A methionine in a surface loop, followed directly by a proline, lay at the heart of the site studied here. The target was a DJ-1/PfpI domain-containing protein from Eubacteriales, and the binder was a 68-residue minibinder with three helices. All structures and binding outcomes described here were computed, and none was measured in an experiment.

Target sequence: MKKEAVIFLAEGFEEVEALAVVDVLRRAGAVVRMVSVSGKKYVAGSHQICVQADEVFGEKTYEEADVVILPGGMPGTLHLKAHEGVRSVVKRAAKEKIVAAICAAPTVLADMGLLEGKEATCYPGMEKDMCKAVCREEKVVQSGNIITGRGLGTAIDFALKLTEVLFGREQEEKVRETIVYSAQE

Starting binder sequence: QPQKLSPEQKEKLRKDYEKWSEFMFNPKNPFYEDFLRQYGGKGGSPSAKEAKKKYMKEFEKYSKEYYQ

The predicted pose of the binder on its target:
Amino acid sequence: MKKEAVIFLAEGFEEVEALAVVDVLRRAGAVVRMVSVSGKKYVAGSHQICVQADEVFGEKTYEEADVVILPGGMPGTLHLKAHEGVRSVVKRAAKEKIVAAICAAPTVLADMGLLEGKEATCYPGMEKDMCKAVCREEKVVQSGNIITGRGLGTAIDFALKLTEVLFGREQEEKVRETIVYSAQE
Amino acid sequence: QPQKLSPEQKEKLRKDYEKWSEFMFNPKNPFYEDFLRQYGGKGGSPSAKEAKKKYMKEFEKYSKEYYQ
């Protein structure tokens, strides 16, 4: 059946990080739900681009999602970190689903104790907020069911990694060609 | 429905805002100029003092709208 992704958008989220993931995963065939955590469907990003989410947090359930995704951005990351509902969804997903976070957002996972002893990446300079994670400078790092991305400049790499994890190598290669992307060449 | 934070959770969020501001608006941060531009609006890059002031005003605004 179709894979389902949930991405949480807080006021001050990084617009490009979030939308790159949404766009690429939808091209891959995922049902991608953009969920506002601000109580309003329209969410302003960190660079004042307003995005209309598909849902407002609490309207539906999230246990069915194959992947839960946290975009970065400041102050958006702090709002996600403070949101108890989002934290609960992430903790549950971390048990049997995929959890992904990019840029500053991996620090939310670290704050929840989800990265202890695991390799991860984050926005440069935020390694101090990664708790006991083993920080790497790679564009995208996968540690079991947890996938982290370095920042906006690696958002497409991050989304393609999620595509590979959700749909496999062959589908990732098709999507990569469709978006005219070739980091290896 | 806006998320409601306890007084303790609101204070933790405020401390996180302050901590992040020390990182963002530190001249030794190699990304300092990019963070300044985030708070420059349409008029370009503000001073670090102006950017931090706008940044902390976002906390105040968010607290009133979303953390009743």

On the target, M74 and P75 formed a largely hydrophobic surface with L78, H79 and the loop from Y123 to M126. The binder's first helix lay across it, presenting L13, Y17, W20 and F23, while its D16 and K19 formed salt bridges to the target's K81 and D129. Binder residues F31 and F35 met the target's Y123, and Y62 and Y66 of the third helix rested against the target's E11. Each variant was made from, and compared with, the current lead, which was at first the starting design.

The first variant combined Q to E at position 3, D to A at position 16 and Y to Q at position 17, and was predicted to weaken binding greatly. The binder's Q3 had hydrogen bonded to the target's A82 and H83, D16 had paired with K81, and Y17 had lain against P75, L78 and H79. No reliable complex emerged. Losing a salt bridge and an aromatic ring together was a plausible cause, although no single edit could be blamed.

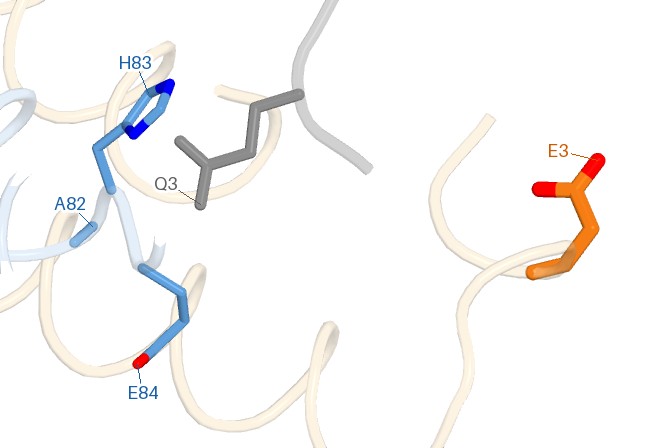
Q to E at position 3, overlaid on the earlier design's pose near A82, H83 and E84, with the old side chain gray, the new one orange and target residues blue. These views use one predicted model apiece and draw its polar contacts as dashes; the text follows the consensus of the predictions, so the two can differ.

S to D at position 63 was expected to leave the complex essentially unchanged. Neither side chain, in the third helix, made lasting contact with the target. Hydrogen bonds appeared elsewhere, from the binder's Q38 to the target's S46 backbone and from Y67 to H79, but brought no evident benefit, and the edit was not kept.

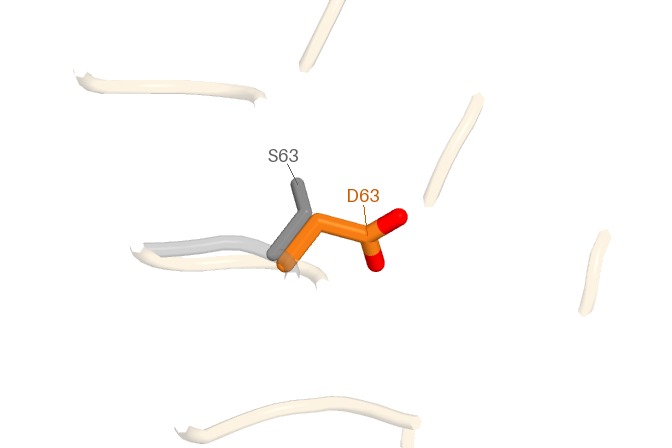
S to D at position 63, with no target residue near enough to be drawn.

Bearing E to L at position 58, the binder was predicted to bind more strongly. The glutamate, in the third helix, had no stable contact, and the leucine only grazed the target's P75. Elsewhere, the binder's Y62 gained packing with P75 and W20 with Y123, while F23, M24 and Q38 lost contacts with M126 or M74. Replacing a charge with a nonpolar group beside the proline may have helped neighbouring residues settle. This variant became the current lead.

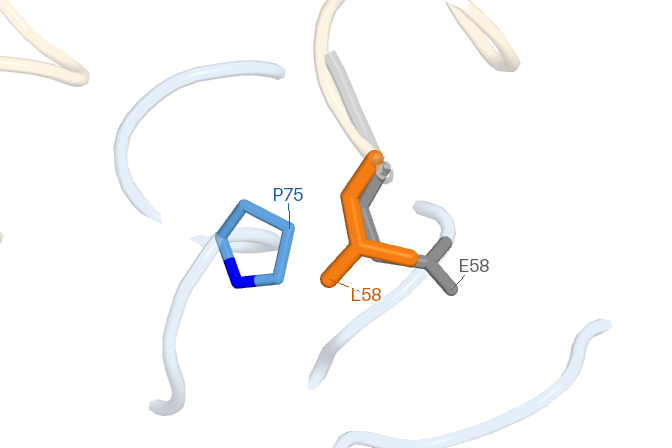
E to L at position 58, beside the target's P75.

Y to L at position 32 left the modelled hold on the target far looser than that of the current lead. The tyrosine, in the second helix, had no persistent target contact, yet the variant could not be placed reliably. The contacts did not explain this, although the ring may have supported the binder's own fold.

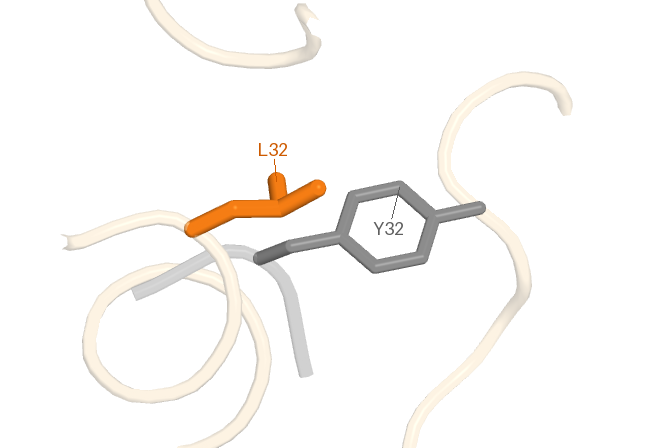
Y to L at position 32, with no target residue in drawing range.

The variant with L to Y at position 5 roughly tied with the current lead on predicted affinity. In the binder's N-terminal loop, the leucine had brushed the target's A82, whereas the tyrosine hydrogen bonded to H79. The binder's Y66 gained packing with H83, but Q3 lost its hydrogen bonds to A82 and H83. The gains and losses appeared to cancel, and the leucine stayed.

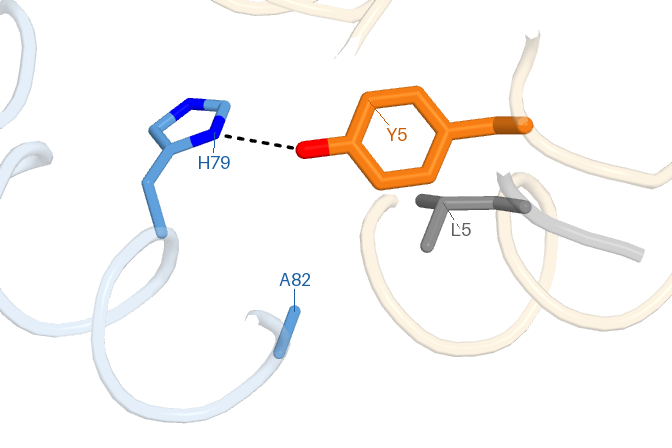
L to Y at position 5, near the target's H79 and A82.

Together, L to F at position 13, D to N at position 16 and Y to Q at position 66 sharply weakened predicted binding. The binder's L13 and D16 had both touched the target's L78, with D16 also bridging to K81, and Y66 had lain against E11, S38 and K40. The variant had no dependable bound arrangement. Added bulk at 13, the lost charge at 16 and the lost ring at 66 were all possible causes.

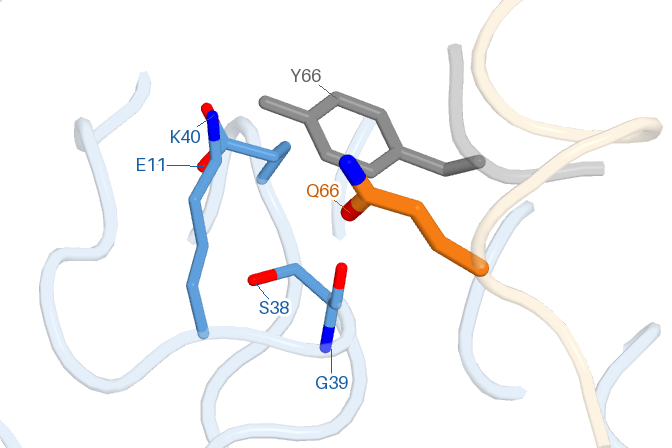
Y to Q at position 66, with the target's E11, S38, G39 and K40.

The combination of L to I at position 13, F to Y at position 31 and Y to W at position 67 was expected to weaken the complex. The isoleucine met the target's A82 in place of L78, while the new rings kept the old partners, Y123 and P124 for position 31 and H79 for position 67. The binder's Q3 and W20 also lost contacts. The shift away from L78 may have mattered, but it was not tested alone.

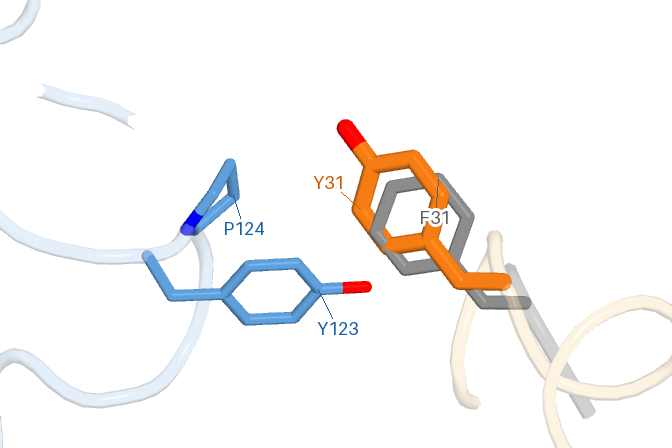
F to Y at position 31, against the target's Y123 and P124.

With Q to T at position 3, the binder was computed to bind with about the same strength. The glutamine had hydrogen bonded to the target's H83 and to the backbone of A82 and E84, whereas the shorter threonine held no lasting contact. These exposed bonds, which water could readily replace, apparently contributed little. The current lead was retained.

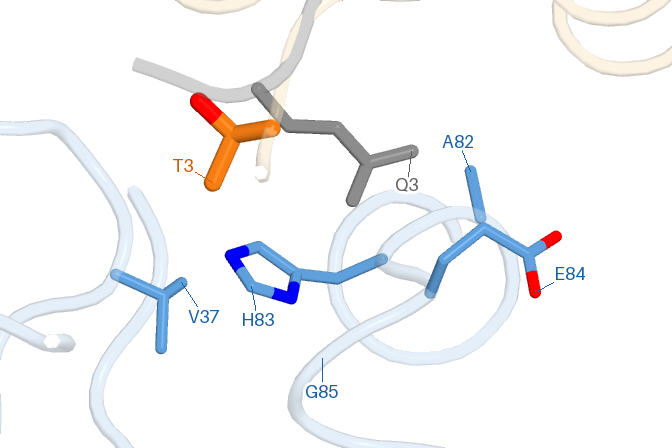
Q to T at position 3, near the target's A82, H83, E84 and G85.

F to M at position 23, F to Y at position 31 and Q to S at position 38 jointly left the predicted hold much looser. The binder's F23 had covered the target's Y123 and G125, F31 had met Y123 and P124, and Q38 had only skimmed S46 and H47. No trustworthy complex was obtained. Altering two rings on the same target loop may have been too disruptive, though their effects could not be separated from that of the serine.

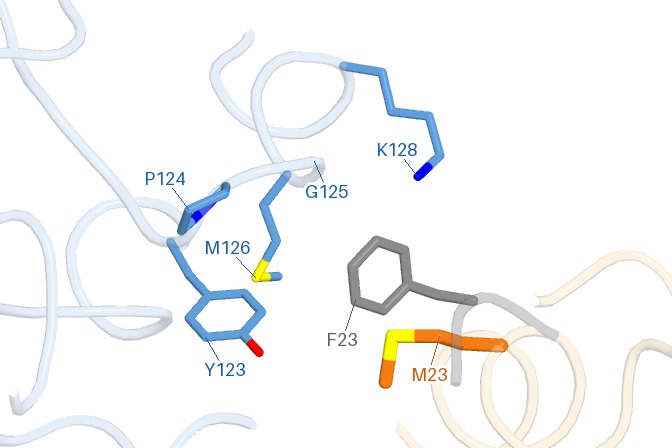
F to M at position 23, superimposed on the earlier design's pose beside the target's Y123, P124, G125 and M126.

Against the current lead, the variant with Q to N at position 3 came out about level on predicted affinity. The shorter amide still touched the target's H83 but made none of the glutamine's hydrogen bonds. Like the threonine, it suggested that those bonds were dispensable, and it was not carried forward.

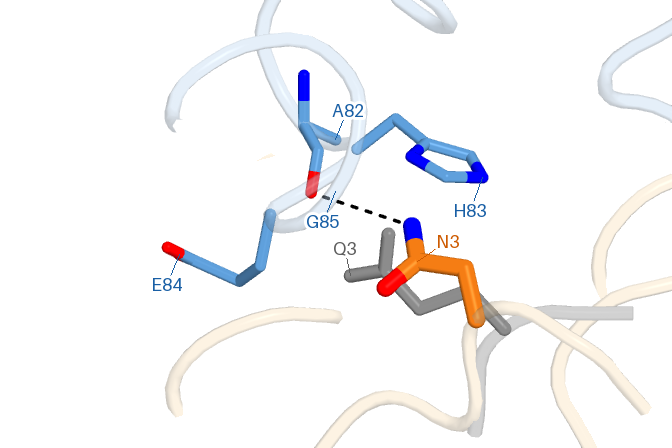
Q to N at position 3, alongside the target's A82, H83, E84 and G85.

W to L at position 20 was predicted to weaken binding severely. From the first helix, the tryptophan had spanned the target's M74, Y123 and M126, and with leucine the binder found no reliable placement. Leucine preserved the hydrophobic character, so its short, branched shape was probably a poor fit for this surface.

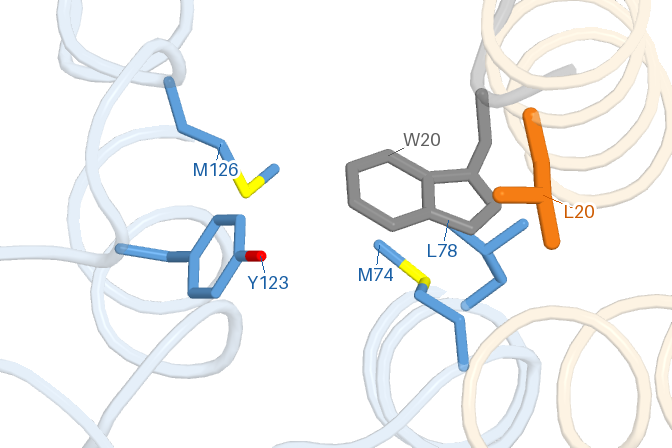
W to L at position 20, laid onto the earlier design's pose among the target's M74, L78, Y123 and M126.

Y to R at position 62 was expected to weaken the complex. The tyrosine, in the third helix, had rested on the target's E11, P75 and H79. Arginine kept E11 and H79 and added a salt bridge to E11, but no longer reached P75. A ring against the proline seemed to be worth more than the new charge pair.

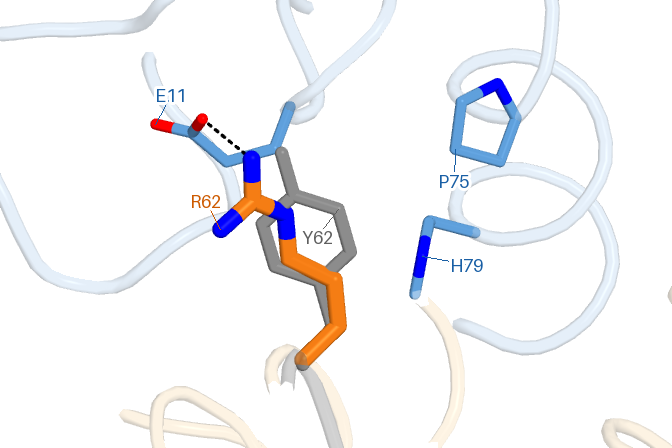
Y to R at position 62, facing the target's E11, P75 and H79.

Carrying D to E at position 16, the binder was modelled as binding far less strongly. The aspartate had touched the target's L78 and formed a salt bridge with K81, but the glutamate variant gave no credible complex. Since the charge was preserved, the extra methylene group presumably misplaced the carboxylate or crowded the helix. Alanine and asparagine had also appeared here in much weaker predictions, consistent with a need for both short reach and negative charge, though they had come with other edits.

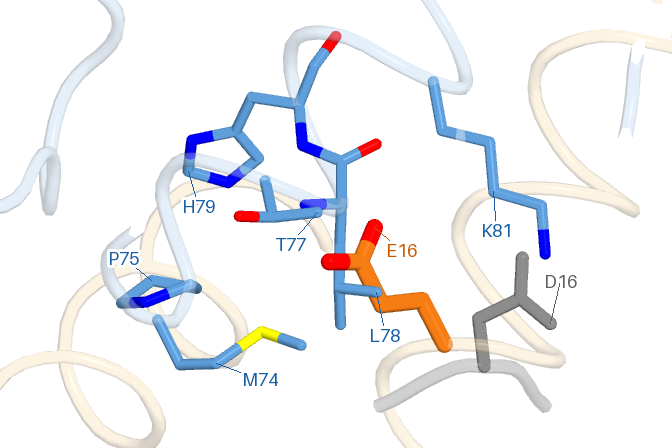
D to E at position 16, set onto the earlier design's pose near the target's L78, H79 and K81.

W to M at position 20 left the predicted hold tighter than that of the current lead. Methionine kept the tryptophan's contacts with the target's M74 and M126 and exchanged Y123 for L78. Around it, the binder's F23 regained M126, and M24 and F35 met M74. Unlike leucine, methionine is long, unbranched and flexible, which probably let it fit between the target's methionines while leaving room for its neighbours. This variant became the current lead.

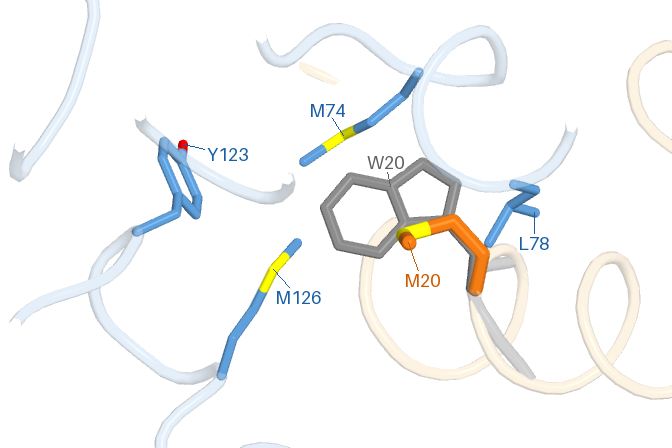
W to M at position 20, among the target's M74, L78, Y123 and M126.

The variant with K to R at position 12 was roughly even with the current lead on computed affinity. The lysine, in the first helix, had sat close to the like-charged K81 of the target, while the arginine had no settled contact. Any repulsion relieved was probably small, and the edit was set aside.

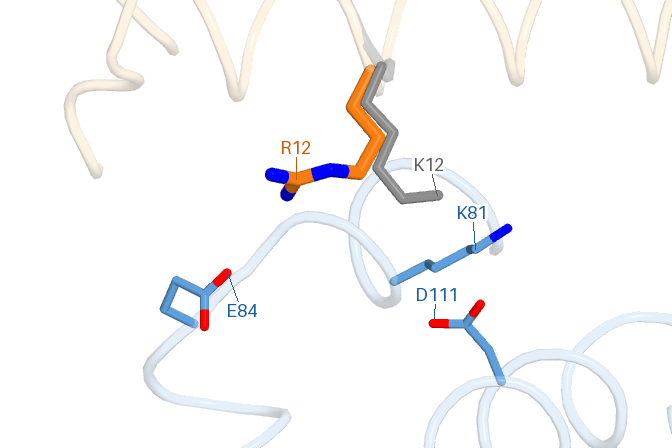
K to R at position 12, near the target's K81, E84 and D111.

D to Y at position 34, G to P at position 44 and Y to F at position 55 together improved predicted binding. The aspartate had made no regular contact, whereas Y34 hydrogen bonded to the target's H47 from the second helix. F55, in the third helix, packed against P75, which the tyrosine had only grazed. Position 44 stayed off the interface, though proline may have stiffened its loop. The binder's Q38 gained packing with H47 and Y39 bonded to the M74 backbone, while M20 lost L78, and M24 and F35 lost M74. Credit could not be divided among the edits, and all three entered the current lead.

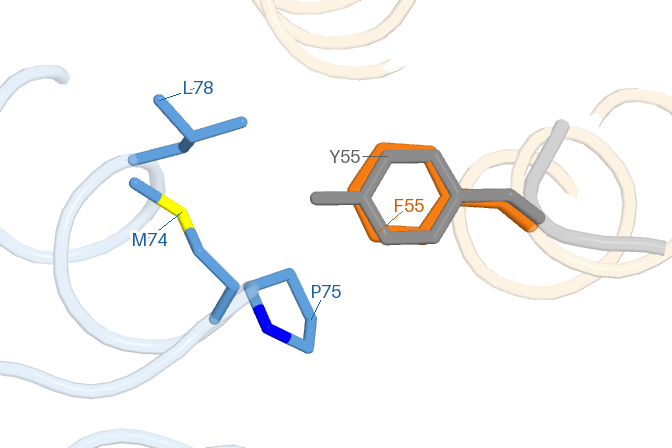
Y to F at position 55, beside the target's M74, P75 and L78.

F to H at position 31 was expected to weaken the complex. From a binder loop, the phenylalanine had covered the target's Y123 and P124, but histidine reached only Y123. The smaller, more polar ring seemed less suited to this patch. Tyrosine had appeared here only with other edits, so its own effect remained unknown.

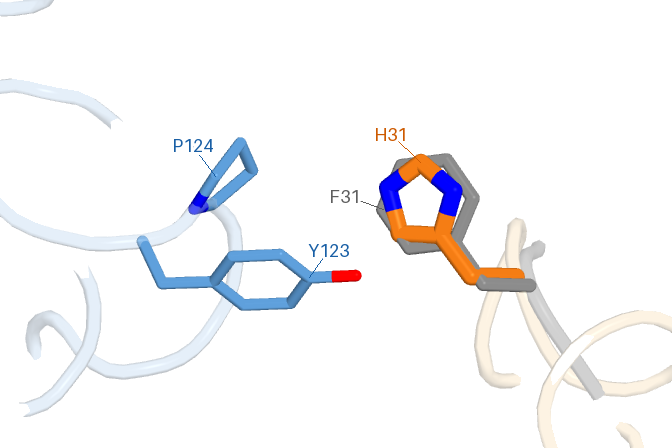
F to H at position 31, next to the target's Y123 and P124.

Bearing K to L at position 10, S to A at position 21 and N to D at position 26, the binder was predicted to bind about as strongly as before. None of these positions, in the first helix and the following loop, engaged the target consistently before or after. The binder's Q3 lost its packing with H83 at no evident cost, and the edits were not adopted.

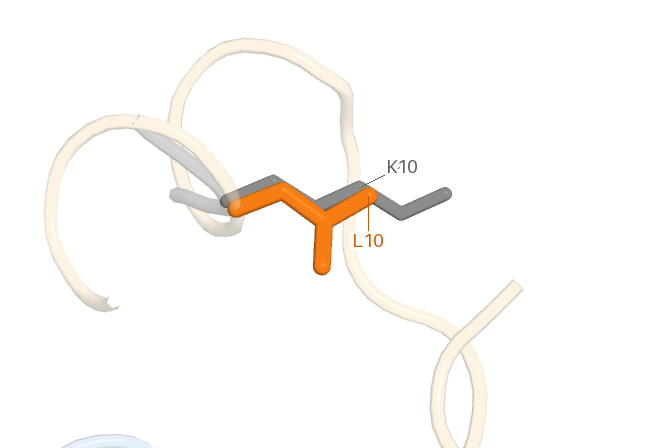
K to L at position 10, with no target residue close enough to show.

The best design overall therefore carried W to M at position 20, D to Y at position 34, G to P at position 44, Y to F at position 55 and E to L at position 58. It was predicted to bind far better than the starting design, and its interface was modelled with confidence.

Final binder sequence: QPQKLSPEQKEKLRKDYEKMSEFMFNPKNPFYEYFLRQYGGKGPSPSAKEAKKKFMKLFEKYSKEYYQ

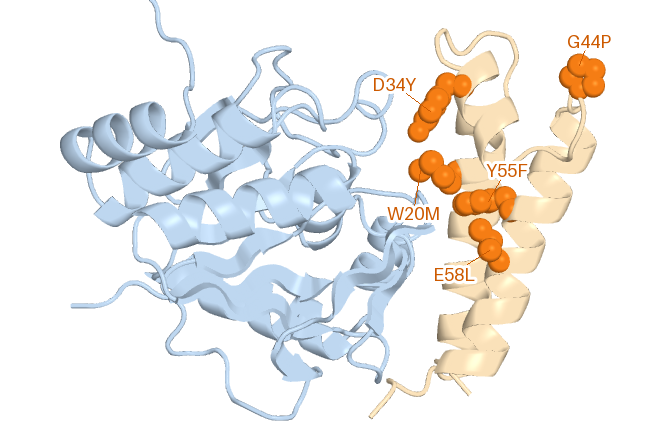
The whole final complex, with the target pale blue, the binder pale orange and side chains that differ from the start as orange spheres.

Taken together, the predictions favoured well-fitted nonpolar side chains over the target's M74, P75 and Y123 to M126 loop. Binder position 20 did best with flexible methionine, accepted tryptophan and failed with leucine. Around the target's P75 they favoured tyrosine at 62 and leucine at 58, and at Y123 and P124 they favoured phenylalanine at 31. The target's K81 called for aspartate at 16. The binder's L13, Y17, F23 and Y66 stayed in contact with the target and F55 and Y34 added contacts with P75 and H47, but none of these was tested alone.

The predictions argued against lengthening the acid at 16, exchanging the rings at 31 and 62 for more polar side chains, and replacing Y32 with leucine despite its lack of steady target contact. Peripheral hydrogen bonds, such as those from positions 3 and 5, made little difference to predicted binding.